Tuning a nanobody against ribosomal protein uS10c

The starting design is a 125-residue nanobody aimed at small ribosomal subunit protein uS10c from the PX clade.

Target sequence: MSNEKIRITLQSFNHLVLNECCKKISDVLTGEKSVLKIAGPISFPTKKRSYCVLRSPHVNKDSREQFEIRRYKKIIDIESNSKEIVNVLLSLDLSPGVSTELYNYK

Starting nanobody: QVQLVESGGGLVQAGGSLRLSCAASGFDERIFRMAWFRRAPGKEREFVAAIIVLIDRTYYADSVKGRFTISRDHAKNTVSLQMNSLRPEDTAVYYCAADLRLRIRNLGLTDADYWGQGTRVTVSA

Computed backbone of the complex, before any changes:
């Protein structure tokens, strides 16, 4: 008997929206009988991009400004005895501010 | 090395049929979605059909619904596109595409991770 191992990857620039989405997915998965194991949500290190911009036409050390843009990432790994769990996940109404991807993991 | 190889293109009269095939090889991970796109001369690439491999769920562009059928061979990493009732506007280079991940909201209707070199289909009036 072969189970399906699926990783759900969630990413967002908004930490609160990401957490709400993860909770919604976890609640749905907990209610599914075909889901045998749930691991996560597991937080990955925040991906940061730093930018250095000039704020004025004449430059001194205090005119430098650095921005951080943070992208939050979480995963949920599941093991299911039914491939129909993919249809359940596809039917979810998820926030447009969260990128959600599925793939089979080993 | 990863490879997608299309076959089955050719010249056919309007109202005729063709069956395209795409073989995938060299992938270390399971392919989650396979798709067909096409590009007519002077036009942008457009989505034609896709299949979510694990569940055999299919999607079609409105312009081909009811005429084209995407299917796959479960024993092989191959996907086929049966094209019936062909029209001159179906003339294009048809590309096989594959993704290792499935985006839930977007389904990837405009792009893909891996592409074949394409096979030409010409539909004469």
């Amino acid at each position: 008997m072969s189970n399906e191992k699926i990783r759900i990857t969630l990413q967002s620039f908004n930490h609160l929206v990401l957490n709400e989405c993860c909770k919604k997915i976890s609640d749905v998965l907990t209610g599914e009988k075909s889901v045998l194991k749930i691991a996560g949500p597991i937080s990955f290190p925040t991906k940061k991009r730093s930018y250095c911009v000039l704020r004025s036409p004449h430059v001194n050390k205090d005119s430098r400004e650095q921005f951080e843009i943070r992208r939050y990432k979480k995963i949920i790994d599941i093991e299911s005895n039914s491939k129909e769990i993919v249809n359940v996940l596809l039917s979810l109404d998820l926030s447009p501010g969260v990128s959600t991807e599925l793939y089979n993991y080993k | 090395q990863v490879q997608l190889v299309e076959s089955g293109g050719g010249l056919v009269q309007a109202g005729g049929s063709l069956r395209l095939s795409c073989a995938a090889s060299g992938f270390d991970e399971r392919i989650f979605r396979m798709a067909w796109f096409r590009r007519a001369p002077g036009k942008e690439r457009e989505f034609v059909a896709a299949i979510i491999v694990l569940i055999d769920r299919t999607y079609y562009a409105d312009s081909v619904k009811g005429r084209f059928t995407i299917s796959r061979d479960h024993a092989k990493n191959t996907v086929s596109l049966q094209m019936n009732s062909l029209r001159p506007e179906d003339t294009a280079v048809y590309y096989c595409a594959a993704d290792l991940r499935l985006r839930i909201r977007n389904l990837g209707l405009t792009d893909a991770d891996y592409w074949g070199q394409g096979t030409r289909v010409t539909v004469s009036a």

The nanobody sits across a target helix and the strand beside it. CDR3 pairs with that strand through backbone hydrogen bonds to target T100 and L102. CDR2 rests on the helix, from target K83 to L90, and CDR1 covers the strand's end, around target Y103 and N104. Numbering is sequential along each chain, with no antibody scheme, and every mutation is in the binder. All structures and outcomes here are computed predictions, not laboratory measurements.

1. Problem. Binder D28, in CDR1, hydrogen-bonds through its backbone to target K106. After D28Y, does the nanobody bind more or less avidly? Solution. Apparently neither; predicted binding looks unchanged. The tyrosine finds no lasting partner on the target, which suggests that the original contact contributes little. The starting design stays.

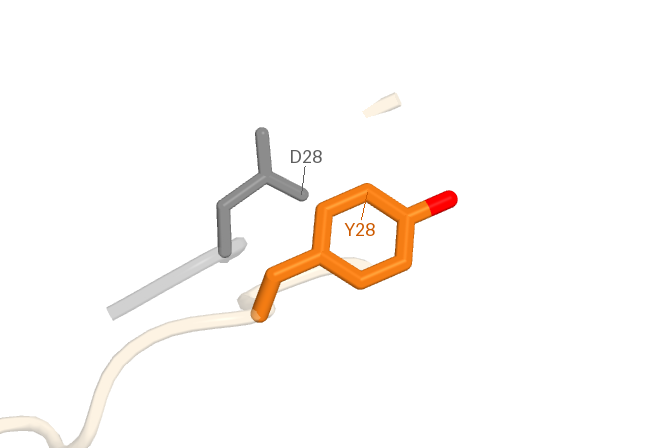
D28Y, with the old side chain gray and the new one orange; target residues, blue in other close-ups, are too distant to appear. Each close-up shows one of several predicted models, with close polar atoms joined by dashes; a bond that most other predictions lack is treated as absent in the text.

2. Problem. Binder R101, in CDR3, lies against target Y103. Does binding survive R101M intact? Solution. No, it is predicted to weaken. Methionine touches target Y103 and also E101, so contact alone is not enough. Arginine's positive charge probably suits a spot beside an aromatic ring and an acidic residue better. R101 is kept.

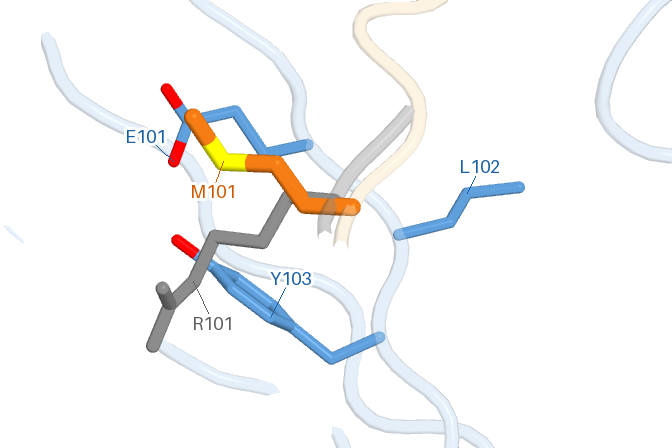
R101M beside target E101, L102 and Y103.

3. Problem. Binder L102, in CDR3, packs against target L90 and L102 and pairs backbones with the latter. Could L102D give the binder a tighter hold? Solution. No, the predicted hold is far looser. The nanobody can no longer be placed reliably on the target. Burying a carboxylate among leucines would strip away its water without offering a polar partner, a likely cause. The mutation is dropped.

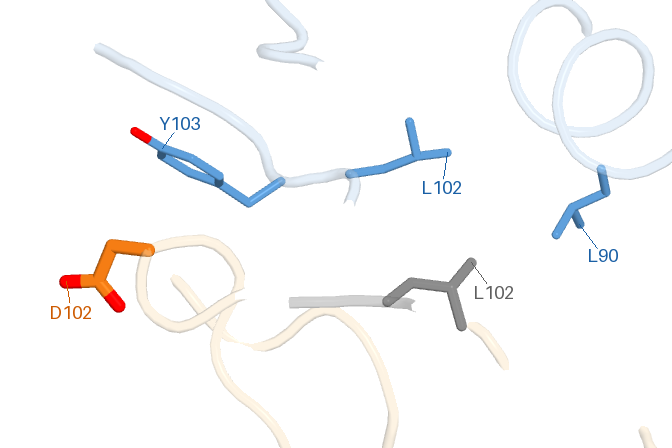
L102D laid onto the earlier design's pose, with target L90, L102 and Y103.

4. Problem. Binder I55, in CDR2, rests on K83 and V86 of the target helix. After I55M, is binding more or less avid? Solution. Less avid, the prediction suggests, and the binding position becomes uncertain. Both side chains are hydrophobic, so shape may be the issue: compact, branched isoleucine could fit the helix better than long, flexible methionine. I55 remains.

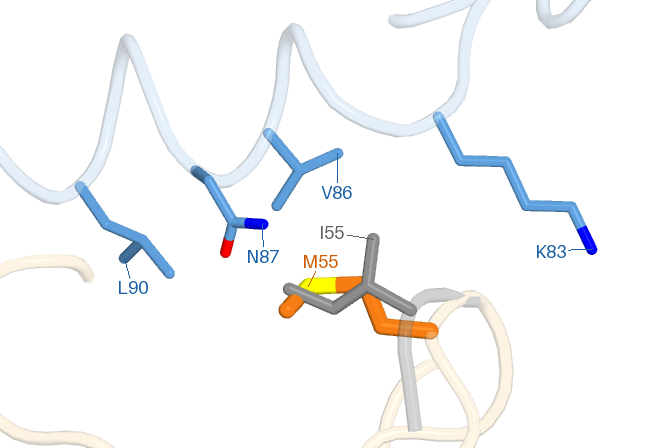
I55M with target K83, V86, N87 and L90.

5. Problem. Binder F32, in CDR1, spans target V86, L102, Y103 and N104. Does binding survive F32E intact? Solution. Yes, intact, as computed. Glutamate gives up target V86 and L102 but still touches Y103 and hydrogen-bonds to the backbone of N104. Meanwhile, binder I104 gains contact with target L94. These gains may offset the lost ring. With no net advantage, F32 stays.

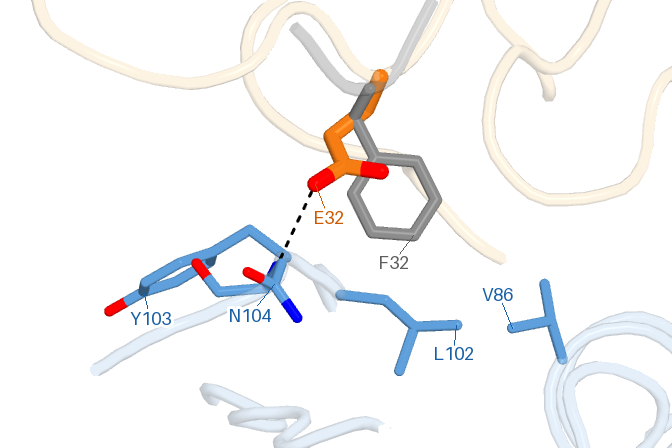
F32E among target V86, L102, Y103 and N104.

6. Problem. This round returns to binder L102, seated against target L90 and L102. Could L102K tighten the hold? Solution. No, a much looser hold is expected, and no dependable arrangement of the complex emerges. Since lysine and aspartate both fare badly, this hydrophobic patch appears to reject charge of either sign. Lysine is discarded.

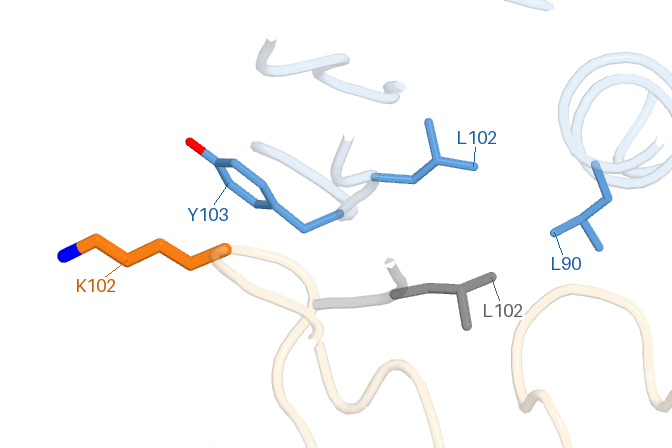
L102K superimposed on the earlier design's pose, near target L90, L102 and Y103.

7. Problem. Binder L54, in CDR2, touches target E4 and K83. After L54M, does the nanobody bind more or less avidly? Solution. Apparently neither; modelled binding is about the same. Methionine keeps those neighbours and also reaches target I6 and V86. Perhaps the cost of ordering a more flexible side chain cancels the extra packing. L54 is retained.

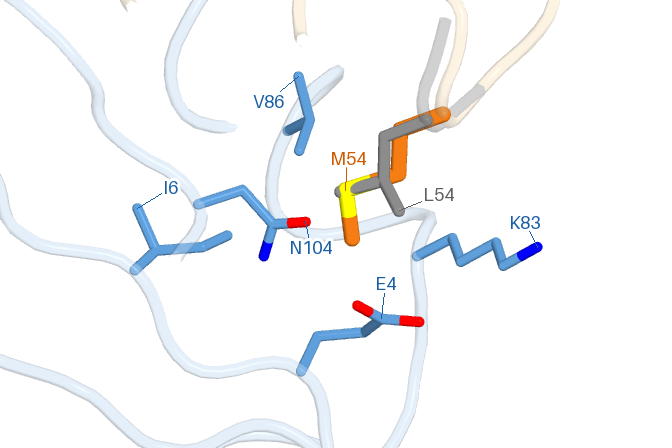
L54M with target E4, I6, K83, V86 and N104.

8. Problem. Binder R30, in CDR1, leans on target N104. Does binding come through R30G intact? Solution. Yes, it is predicted to. Glycine only grazes target N104, while binder F32 loses touch with target V86 and binder R105 with target P96. These contacts seem dispensable in this setting, but nothing is gained, so R30 stays.

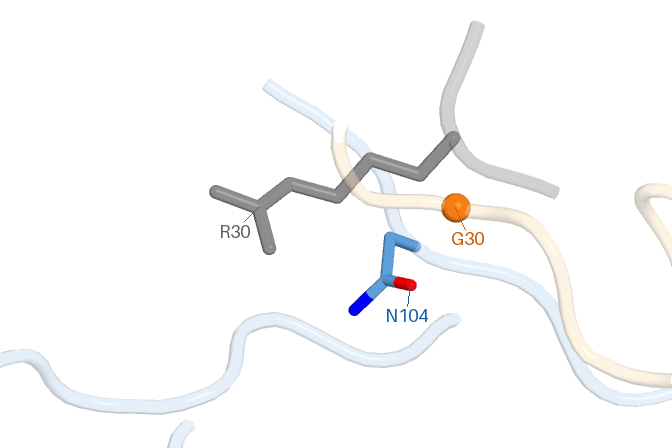
R30G next to target N104.

9. Problem. Binder R105, in CDR3, hydrogen-bonds to the backbone of target L94 and rests against P96. Could R105Q give a tighter hold? Solution. No, the computed hold stays similar. Glutamine touches target L94 and hydrogen-bonds to the backbones of S95, V98 and T100, as well as the T100 side chain. Binder R30 loses contact with target N104. The new bonds may merely repay the cost of displacing water and fixing glutamine in place. The starting design is still the best design so far.

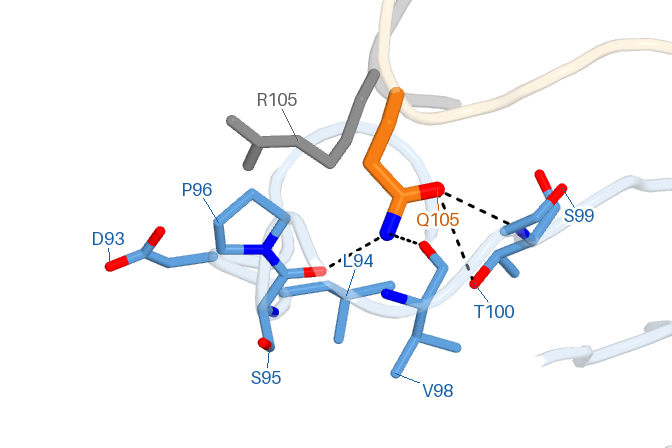
R105Q along the target stretch from D93 to T100, including L94, S95 and V98.

10. Problem. Binder L102 meets target L90 and L102 while pairing with the target strand. After L102F, is binding more or less avid? Solution. More avid, according to the prediction. Phenylalanine keeps the backbone bond and the contact with target L90, though it no longer packs against target L102. The contacts alone do not explain the gain; possibly the broad ring covers target L90 better. L102F is carried forward into the best design so far.

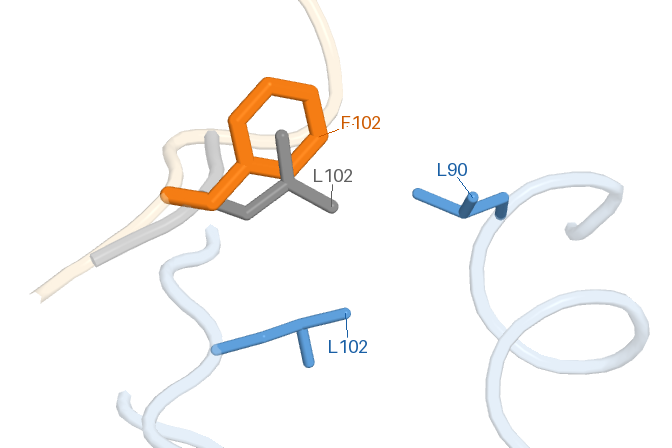
L102F with target L90 and L102.

11. Problem. In the design carrying F102, binder E29 of CDR1 touches target Y103 and hydrogen-bonds to it. Does binding survive E29T intact? Solution. No, predicted binding weakens sharply. Threonine makes no persistent contact, and binder R30 loses its hydrogen bond to target N104. A new salt bridge from binder R101 to target E101 does not compensate. Threonine is probably too short to reach the tyrosine, leaving CDR1 less well anchored. E29 is kept.

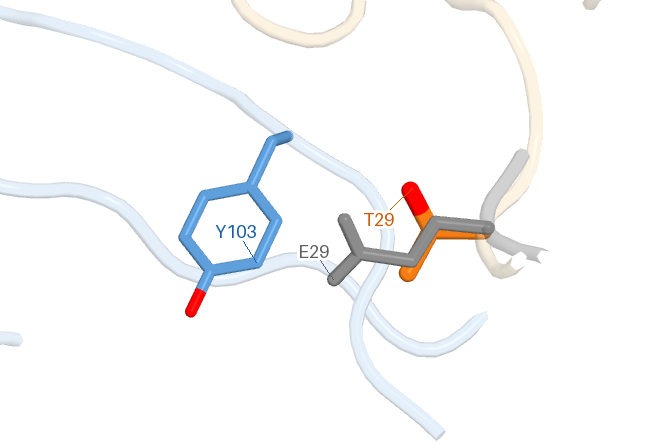
E29T near target Y103.

12. Problem. Binder R101 still lies against target Y103. Could R101F give the binder a tighter hold? Solution. No, the modelled hold is far looser, with no trustworthy placement of the nanobody. Like methionine, phenylalanine is nonpolar, which supports the idea that arginine's charged tip matters near target E101. The mutation is dropped.

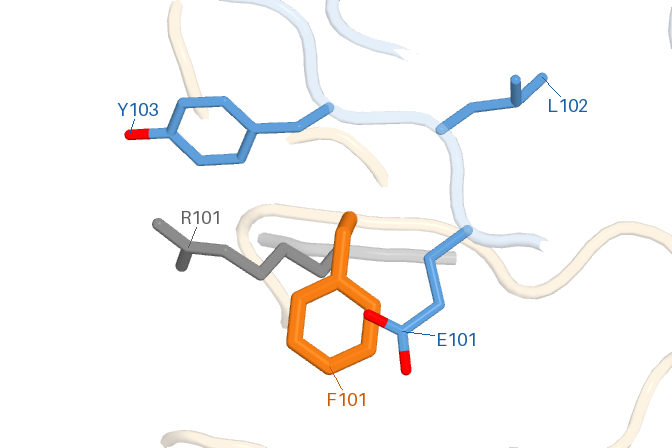
R101F beside target E101, L102 and Y103.

13. Problem. The ring of binder F32 sits among target V86, L102, Y103 and N104. After F32Y, does the nanobody bind more or less avidly? Solution. Much less avidly, the prediction indicates. How the partners meet is now unclear. The only addition is a hydroxyl, which may crowd the site or be buried without a partner, since a rigid ring cannot redirect its polar end as glutamate might. F32 remains.

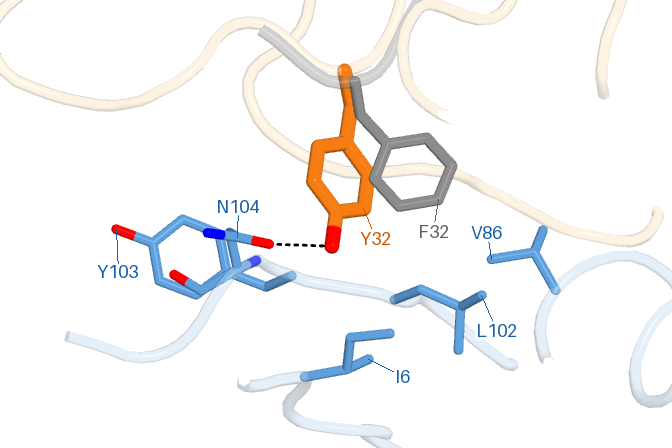
F32Y with target I6, V86, L102, Y103 and N104.

14. Problem. Binder F32 bridges target V86 on the helix and L102 to N104 on the strand. Does binding survive F32L intact? Solution. No, it is expected to weaken greatly, and the complex has no well-defined geometry. Leucine may be too small to replace the ring, and it cannot form glutamate's compensating hydrogen bond. F32E was tested before L102F, however, so the comparison is imperfect. F32 is kept.

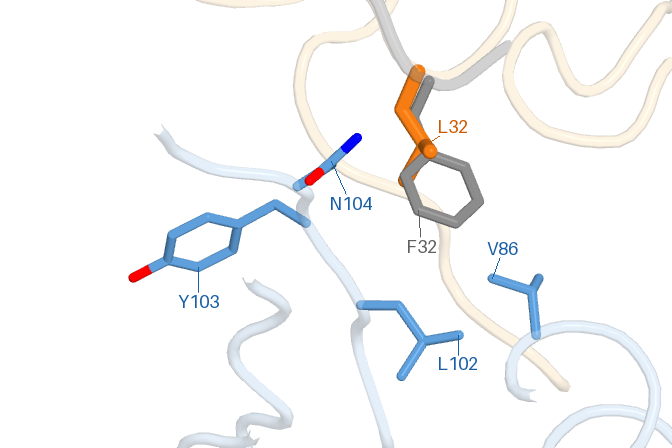
F32L among target V86, L102, Y103 and N104.

15. Problem. In the best design so far, binder R30 forms a salt bridge with target E4 and both touches and hydrogen-bonds to N104. Could R30T tighten the hold? Solution. No, the predicted hold is looser. Threonine still touches target N104 but makes neither polar link. Arginine lacked those links in the starting design, which may be why glycine was tolerated there. R30 stays.

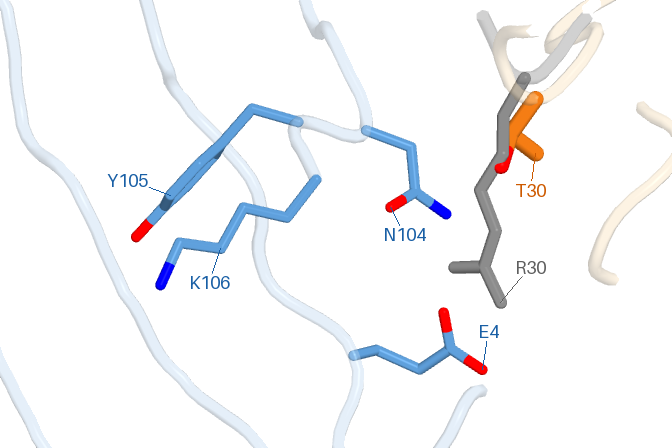
R30T with target E4, N104, Y105 and K106.

16. Problem. Binder R105 reaches the backbone of target L94 and lies against P96. After R105N, is binding more or less avid? Solution. More avid, as modelled. Asparagine trades those contacts for a hydrogen bond to the backbone of target V98. A short amide may cost less to hold still than arginine or glutamine, although glutamine was tried only without F102. R105N joins L102F in the best design so far.

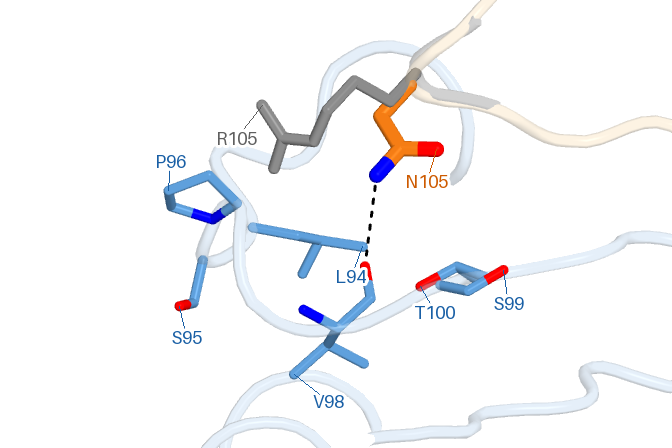
R105N beside target L94, S95, P96, V98, S99 and T100.

17. Problem. Binder I104, in CDR3, nestles against target L90, T100 and L102 and pairs backbones with T100. Does binding survive I104L intact? Solution. Yes, and it is predicted to improve. Leucine preserves those contacts and adds target L94, while binder L54 now reaches target V86. Moving the side chain's branch farther from the backbone probably fits this hydrophobic groove better. I104L is adopted.

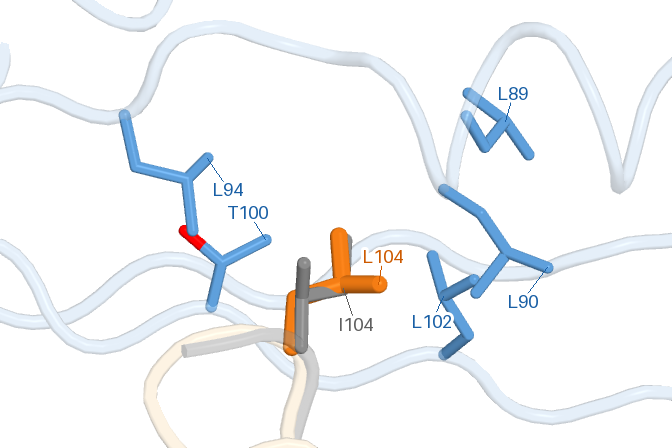
I104L among target L89, L90, L94, T100 and L102.

The best design overall carries L102F, I104L and R105N, all in CDR3. It is predicted to bind far better than the starting design, though confidence in its modelled interface is moderate.

Final nanobody: QVQLVESGGGLVQAGGSLRLSCAASGFDERIFRMAWFRRAPGKEREFVAAIIVLIDRTYYADSVKGRFTISRDHAKNTVSLQMNSLRPEDTAVYYCAADLRFRLNNLGLTDADYWGQGTRVTVSA

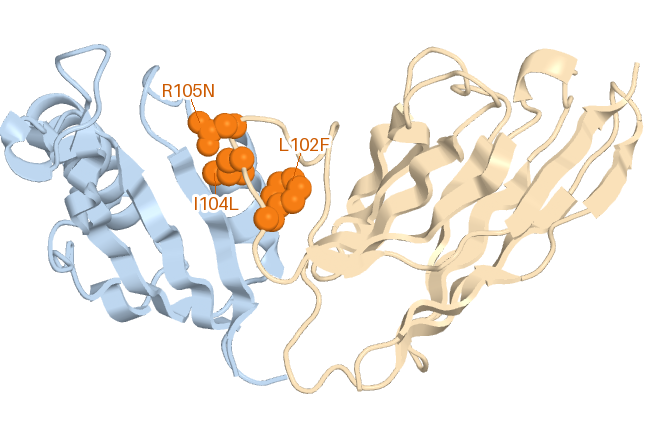
The whole final complex, with the target pale blue, the binder pale orange, and the side chains of binder F102, L104 and N105 as orange spheres.

Against this target, the predictions favor a CDR3 that pairs with the backbone of target T100 and L102 while setting hydrophobic side chains around target L90. Phenylalanine does best at binder position 102, and leucine at 104, where it also reaches target L94. On either side of this core, binder position 101 favors arginine, against target Y103, and position 105 a short amide, which in the final design hydrogen-bonds to the backbones of target V98 and T100.

In the other loops, the predictions favor keeping binder F32 between helix and strand, branched I55 on the helix, and the long, charged E29 and R30, which reach target Y103 and E4 respectively. Binder R57 contacts target N87 and L90 but is untested, while positions 28 and 54 each tolerate the one replacement tried. The binder changes to avoid are charge at 102, nonpolar replacements at 101, methionine at 55 and, at least with F102 present, threonine at 29 or 30 and tyrosine or leucine at 32.